The target is a single-stranded DNA-binding protein from Phascolarctobacterium.

Target sequence: MNTIYLEGRLVKEPDIIWTESGICIANFKIAENVYAGKDEEGKPKYEPIFHKCVAFGPEAEKIGNDSKKGRIYKIKGTIIPNNYINKEGKKIYDFKFKAEFIEFGALPKQKTEKQPGKKEQAA

Starting antibody Fv, numbered sequentially along each chain: VH: QVQLVQSGAEVKKPGASVKVSCKASGYTFLHFYIQWVRQAPGQGLEWMGEIKPKNGKTEYTENFKDRVTMTRDTSTSTVYMELSSLRSEDTAVYYCARAVGVSRSQRALDVWGQGTLVTVSS VL: DIQMTQSPSSLSASVGDRVTITCGASENIDKGVNWYQQKPGKAPKLLIYGTDNLRDGVPSRFSGSGSGTDFTLTISSLQPEDFATYYCQNAEKRRITFGQGTKVEIK

A model of the two together, with the target as the first chain:
């Protein structure tokens, strides 16, 4: 048994799909900006860590209804296996966050474009 | 009961546009992506793109992104695919299909429209 | 993009024969293959999803197997209604790619 708390900004609109039986599935990614030392001018440097997430049922529907890129998501859930066979045929042991409870936080202050390493403005 | 019904066959000249409709019934329209697949005579299946009915967002394959526009009308549960600047090689049957999730990340096309033949000739 | 390569492109078989169609992926896609049947003048029909899961209402003579890059559709005892073209599809990526198809004809 495990419990994970994660807070970060939604990277892009979640991938929402429904099963034939009516179960909603949301796949999404959260960016956590982590302190990474100082830049050449002595100012704090932050780099993103990306977390792969999945939600099912009512929580997935809630995410689908709030698809605002850059919004803070506060997630409580569990680490689950995300193992796969890579393109070289090796089994990769990976994990994903299963979001069981989601609380929405601050909205983004302005629209952001995809740029590696760029920090988003805080709400 | 789940059904996708497409508009009828069309004959077009090179340079024209065509707009094919796909009316959904028997399920919650806003839940499921609709994908478009075409098939030239005697050829295989070619994926063109998809639309999310809930918000109208689209994704197109590179080959079509400059010529295709997919839209939807939520009040009539209908999606549309418009292909512009038609050429003779665009002669094909155009299918719409409902995408369902079959696992966390996998999808399948479980219900298909009957197809719409678009013929492009001089 | 992931290329899906089917083999053979066509085959001739008799009623009662065991038929095997293969599909190769250009990258490892684990078990992310769907199979479709298409009869002349008709839309494709989903038979198998996720490599080996039969869709409800599909006869048990159809089966799928494989993982990684190599996948197989098998018809254990061919019936008259099984003469059609079969397509594999990559299910693991948002961008859909199909194999070129395998036509199964009556001998």

All structures and outcomes here express a computer model's view of the interface, and none is a laboratory measurement.

The first mutant changes H to W at heavy-chain position 31, in CDR-H1, where the histidine rests against target W18. With this change, the predicted association seems to deteriorate. The model finds no reliable placement for the antibody, so the cause is uncertain, but tryptophan's broad, rigid rings may fit poorly beside W18.

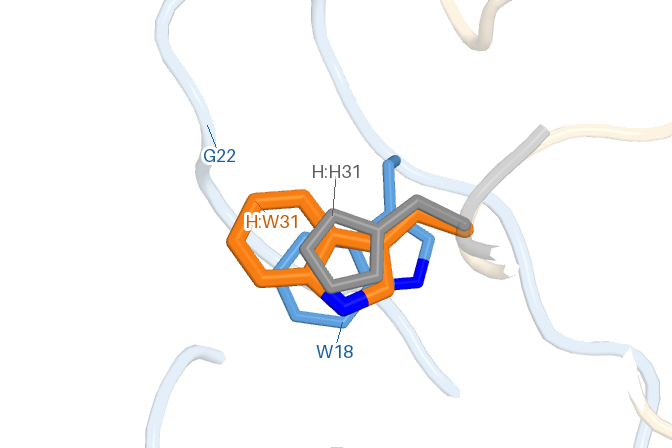
H to W at heavy-chain position 31, overlaid on the parent's pose near target W18 and G22, with the old side chain gray, the new one orange and target residues blue. Only one of the repeated predictions is pictured each time, with dashes for its possible hydrogen bonds; the discussion ignores those that don't recur across predictions.

The next mutant changes D to G at light-chain position 30, a CDR-L1 site with no persistent target contact. Set against the parent, it is predicted to be an equivalent binder. Glycine makes no lasting contact either, suggesting that the aspartate contributes little at this stage. The parent is kept.

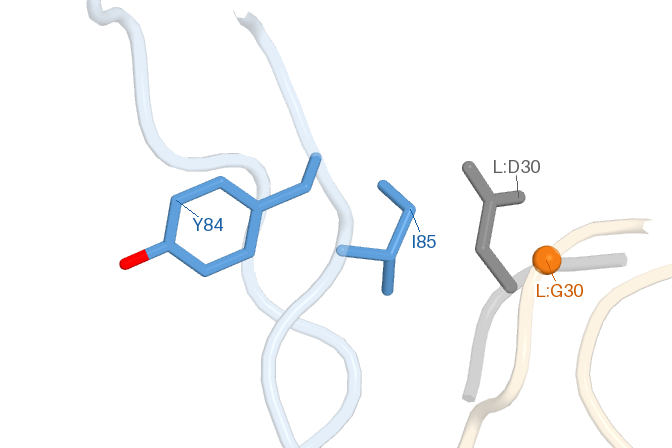
D to G at light-chain position 30, with target Y84 and I85.

Three heavy-chain changes come together: H to L at position 31, K to L at position 52 and G to I at position 101. In the parent, these residues respectively touch target W18, form a salt bridge with target E13 and make a backbone-to-backbone hydrogen bond with W18. Once they are replaced, the antibody is predicted to bind more loosely. No dependable pose emerges. Lost charge pairing or crowding at the backbone bond could be responsible, but the effects cannot be separated.

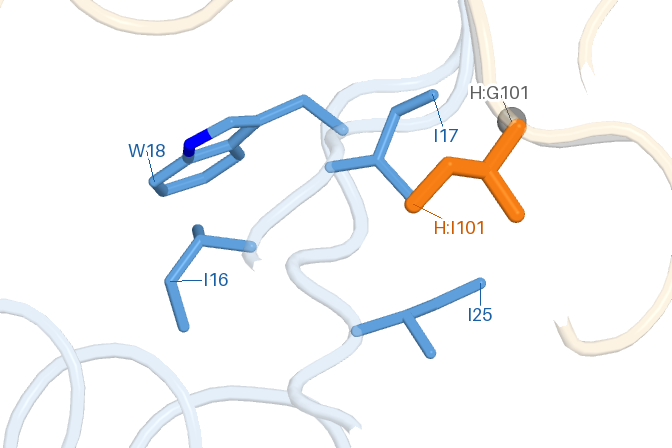
G to I at heavy-chain position 101, overlaid on the parent's pose near target I16, I17, W18 and I25.

In CDR-H3, S changes to P at heavy-chain position 105, where serine only grazes target N27. With proline, the modelled association appears to weaken, and the pose becomes uncertain. So slight a contact hardly explains this; proline may restrict the loop unfavorably.

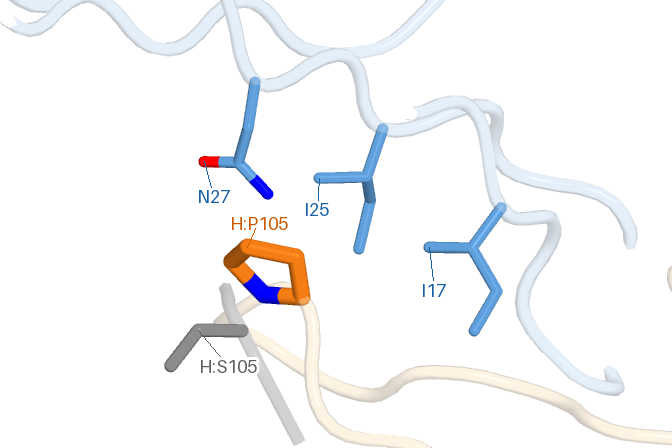
S to P at heavy-chain position 105, with target I17, I25 and N27.

Another mutant combines N to H at heavy-chain position 55, R to Q at heavy-chain position 98 and R to K at light-chain position 94. The asparagine hydrogen-bonds to target E13, the heavy-chain arginine brushes target E20, and the light-chain arginine has no regular partner. Relative to the parent, this is a weaker predicted binder, with no trustworthy pose. Disturbing the bond to E13 is one possible cause, though no change is tested alone.

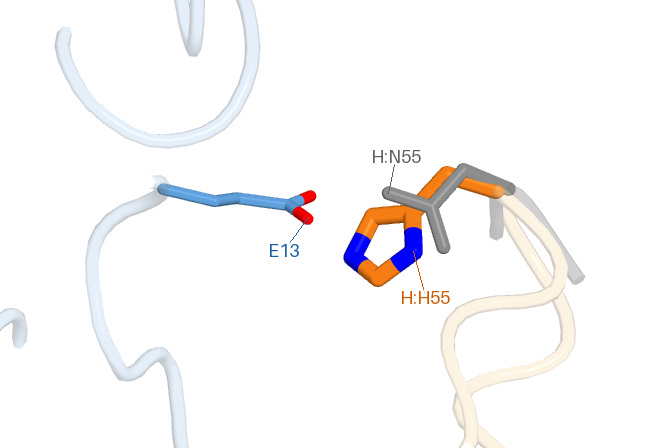
N to H at heavy-chain position 55, overlaid on the parent's pose near target E13.

Light-chain position 30, whose aspartate lacks a stable contact, now changes from D to R. Once arginine is in place, the antibody is expected to hold the target more loosely. Its placement is unresolved. Since glycine is tolerated, added bulk or positive charge is a likelier cause than loss of the acid.

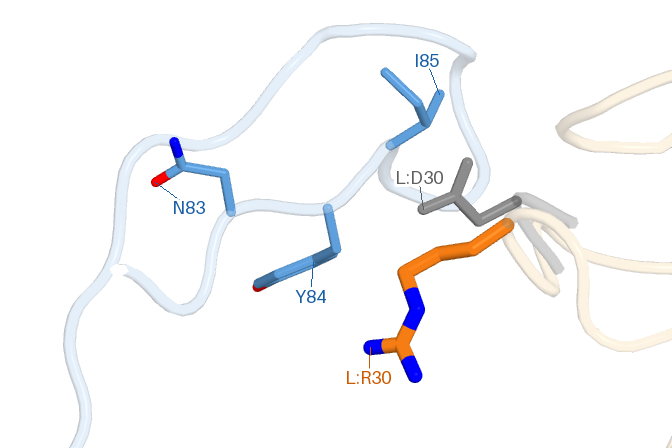
D to R at light-chain position 30, overlaid on the parent's pose near target N83, Y84 and I85.

The serine that skims target N27 is changed again, S to G at heavy-chain position 105. With glycine, the computed association seems to decline, and no convincing pose is found. Glycine and proline both have unusual backbone preferences, so the loop may need a more conventional residue here.

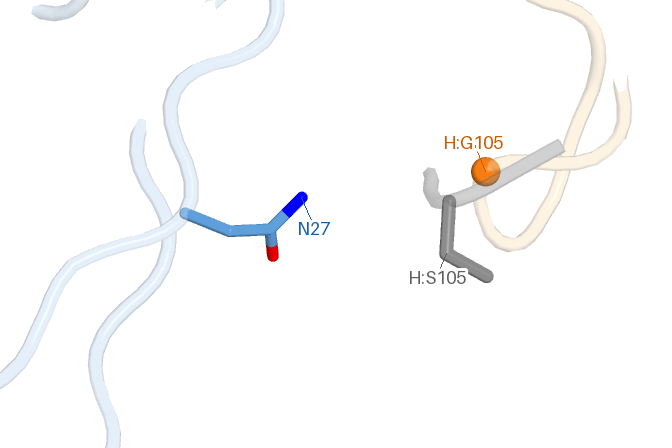
S to G at heavy-chain position 105, with target N27.

The heavy chain next receives H to K at position 31, F to H at position 32 and A to M at position 99. The original histidine touches target W18, the phenylalanine lies against target W18 and T19, and the alanine has no consistent contact. Compared with the parent, the mutant is predicted to bind less well. It has no reliable pose; poorer packing around W18 is plausible, but no single change can be blamed.

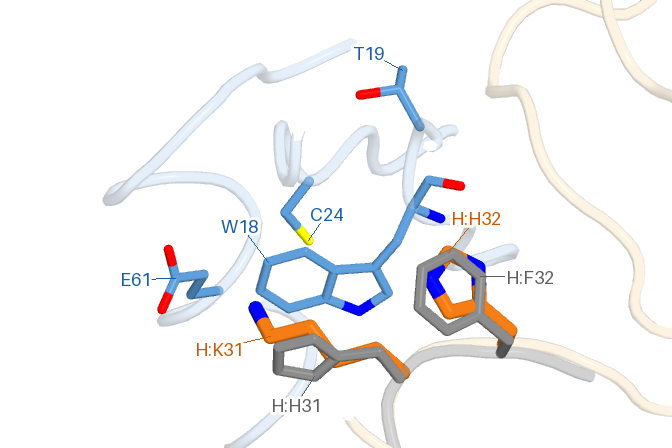
H to K at heavy-chain position 31 and F to H at 32, overlaid on the parent's pose near target W18, T19, C24 and E61.

In CDR-H2, K changes to Y at heavy-chain position 57, where lysine both packs against target E13 and forms a salt bridge with it. With tyrosine in place, the antibody is predicted to bind much as before. The packing survives without the salt bridge, which therefore seems dispensable. The parent stays.

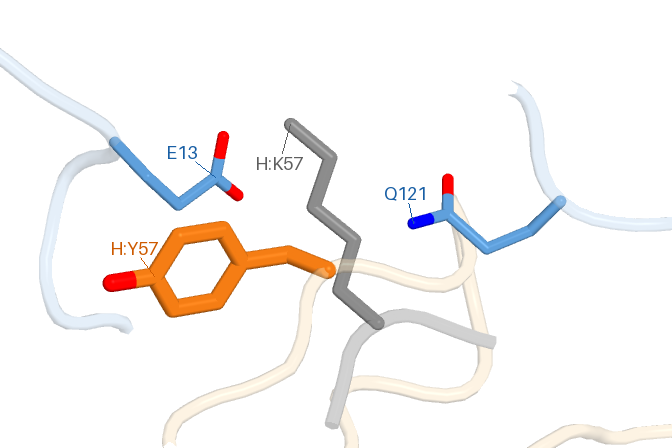
K to Y at heavy-chain position 57, with target E13 and Q121.

The histidine beside target W18 is replaced again, H to M at heavy-chain position 31. With methionine, the predicted association seems to worsen, and the model cannot settle on a pose. Both single changes here remove a polar side chain, hinting that hydrophobicity alone does not suit the site.

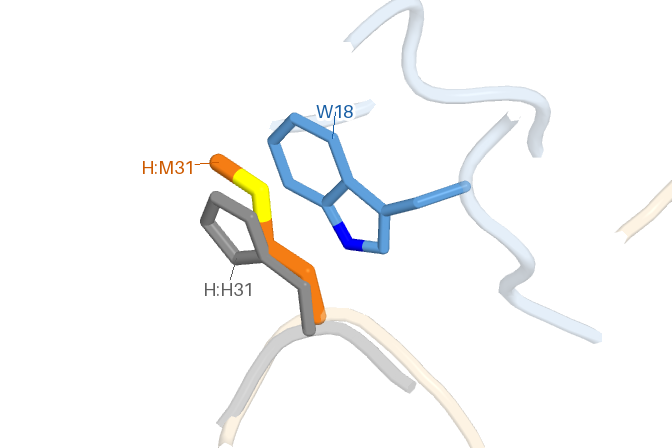
H to M at heavy-chain position 31, overlaid on the parent's pose near target W18.

The following mutant changes G to A at heavy-chain position 101, whose backbone bonds to that of target W18. Set against the parent, it is a stronger predicted binder. Alanine keeps that bond and adds packing against target I17 and T19, while heavy-chain Y33 gains a hydrogen bond to target D15. The methyl group probably fills a small gap and may steady the loop. This mutant becomes the parent.

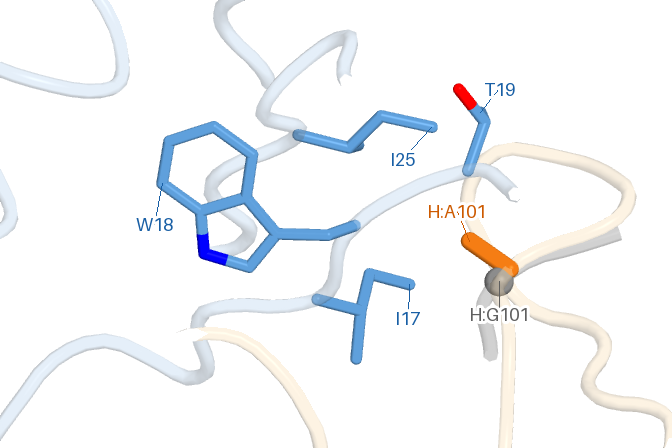
G to A at heavy-chain position 101, with target I17, W18, T19 and I25.

Nearby, R changes to P at heavy-chain position 104. The arginine lies on target V54 and F56, hydrogen-bonds to the backbone of target P81, and sits close to the like charge of target K96; its own backbone bonds to target N27. Once proline is introduced, the antibody is predicted to bind far more tightly. The P81 bond goes, but the N27, V54 and F56 contacts remain, and target I25 joins them. Heavy-chain K52 also gains a salt bridge with target D15. A compact nonpolar ring likely suits this hydrophobic patch, while stiffening the loop and relieving repulsion. The change is carried forward.

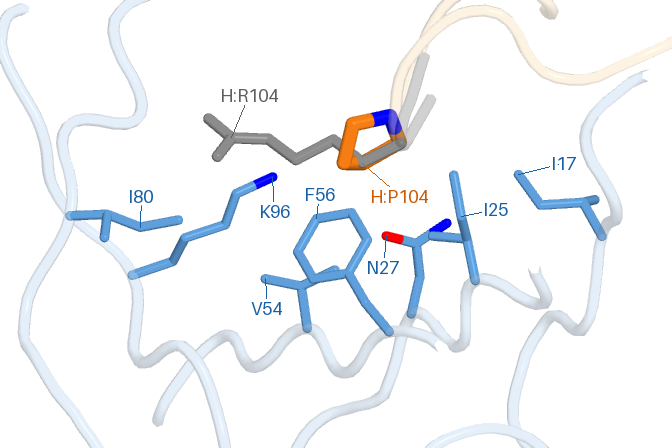
R to P at heavy-chain position 104, with target I17, I25, N27, V54, F56, I80 and K96.

Heavy-chain position 101 then changes from A to S, replacing the residue that touches target I17 and T19 and bonds to the W18 backbone. With serine, the modelled association seems to deteriorate sharply, leaving no credible pose. A hydroxyl may be costly to bury where a methyl group fits. Alanine is retained.

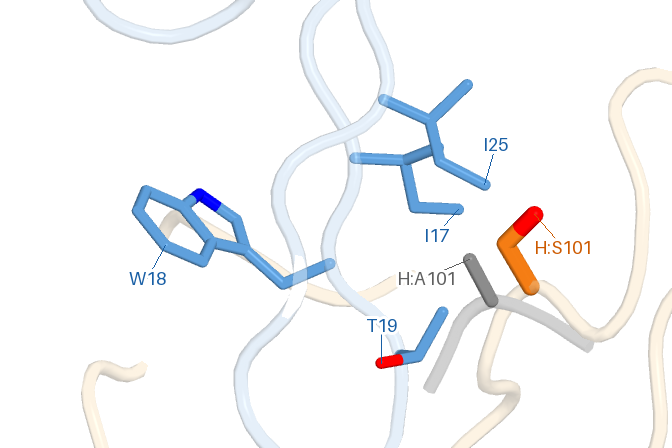
A to S at heavy-chain position 101, with target I17, W18, T19 and I25.

Next comes R to I at heavy-chain position 107, where arginine forms a salt bridge with target D15 and leans on target I17. Against the parent, the mutant is predicted to be a comparable binder. Isoleucine makes no sustained contact, and heavy-chain K52 also loses its bridge to D15. However, light-chain R94 now pairs with D15 and heavy-chain A101 packs against target W18, which may compensate. The parent is unchanged.

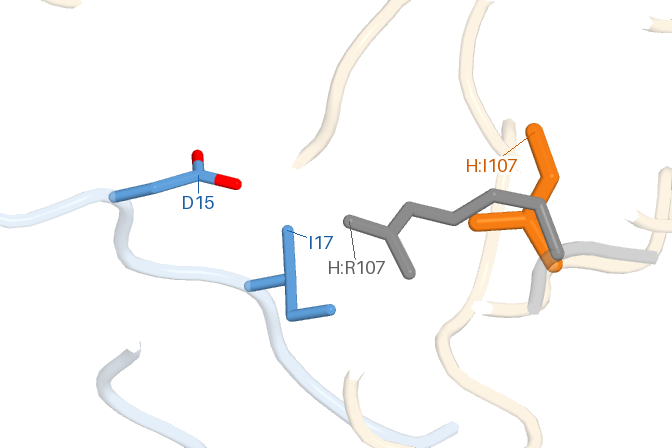
R to I at heavy-chain position 107, with target D15 and I17.

A further heavy-chain mutant combines H to R at position 31, F to Y at position 32 and S to E at position 105. In the current parent, the first two residues touch target W18 and the serine has no firm contact. Once these changes are made, the antibody is expected to bind more tightly. Arginine keeps the W18 contact, tyrosine packs against W18 and target T19 and hydrogen-bonds to the T19 backbone, and glutamate forms a salt bridge with target K96. Elsewhere, light-chain D30 gains packing against target Y84, while the bridge from heavy-chain K52 to target D15 is lost. The new polar bonds plausibly help, although credit belongs to the set. All three changes enter the parent.

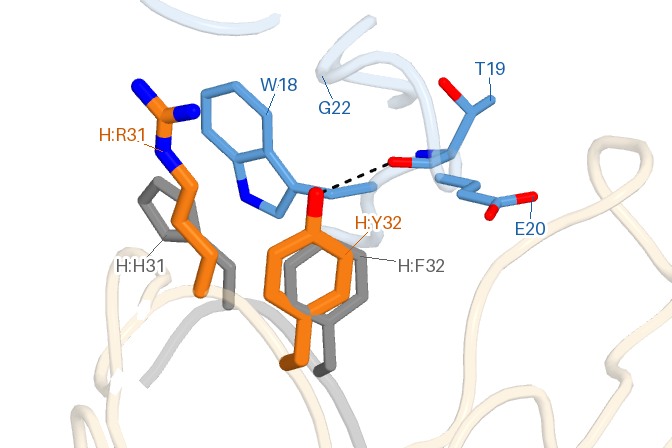
F to Y at heavy-chain position 32 and H to R at 31, with target W18, T19, E20 and G22.

Another combination changes K to Y at heavy-chain position 52, R to D at heavy-chain position 107 and N to V at light-chain position 28. The lysine bonds to the backbone of target I16, the arginine engages target D15 and I17, and the asparagine touches target I85. With these changes, the predicted association seems to hold. Tyrosine only brushes target I16 and W18, aspartate finds no lasting partner, and valine preserves the I85 contact. Heavy-chain V100 stops packing against target T19, but heavy-chain K54 bonds to target N65 and heavy-chain A101 packs against W18. Gains may offset losses, and the parent is kept.

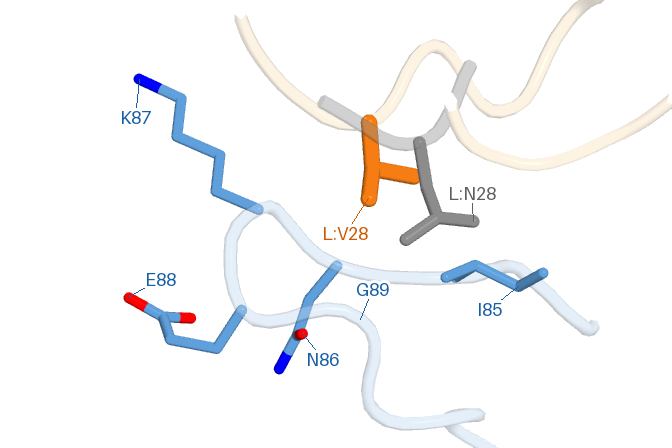
N to V at light-chain position 28, with target I85, N86, K87, E88 and G89.

The best design overall thus carries five heavy-chain changes: H to R at position 31, F to Y at 32, G to A at 101, R to P at 104 and S to E at 105. Its interface is modelled with confidence, and it is predicted to bind far better than the starting antibody.

Final sequence: VH: QVQLVQSGAEVKKPGASVKVSCKASGYTFLRYYIQWVRQAPGQGLEWMGEIKPKNGKTEYTENFKDRVTMTRDTSTSTVYMELSSLRSEDTAVYYCARAVAVSPEQRALDVWGQGTLVTVSS VL: DIQMTQSPSSLSASVGDRVTITCGASENIDKGVNWYQQKPGKAPKLLIYGTDNLRDGVPSRFSGSGSGTDFTLTISSLQPEDFATYYCQNAEKRRITFGQGTKVEIK

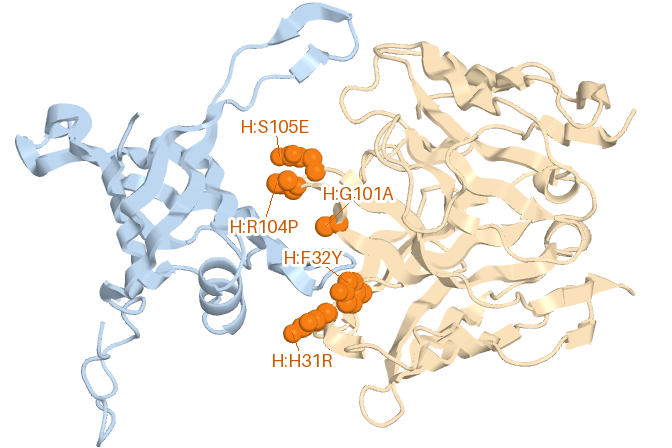
The whole final complex, with the target pale blue, the antibody pale orange and side chains that differ from the start as orange spheres.

The predictions favor a binder that grips the target's I17–W18–T19 strand and its hydrophobic patch of I25, V54 and F56. The strand is best served by a small nonpolar side chain, alanine, at heavy-chain position 101, with the backbone bond to W18 intact. The patch favors proline at heavy-chain position 104. Heavy-chain R31, Y32 and E105 are favored as a group, offering a polar residue that packs against W18, an aromatic ring whose hydroxyl can reach T19, and an acid facing target K96.

At the edges, the light chain contacts target Y84, I85 and K87 and forms a salt bridge from its R55 to target E20, while the salt bridges of heavy-chain positions 57 and 107 appear replaceable. The predictions disfavor serine at heavy-chain position 101 most strongly, and also argue against tryptophan or methionine at heavy-chain position 31, glycine or proline at heavy-chain position 105, and arginine at light-chain position 30.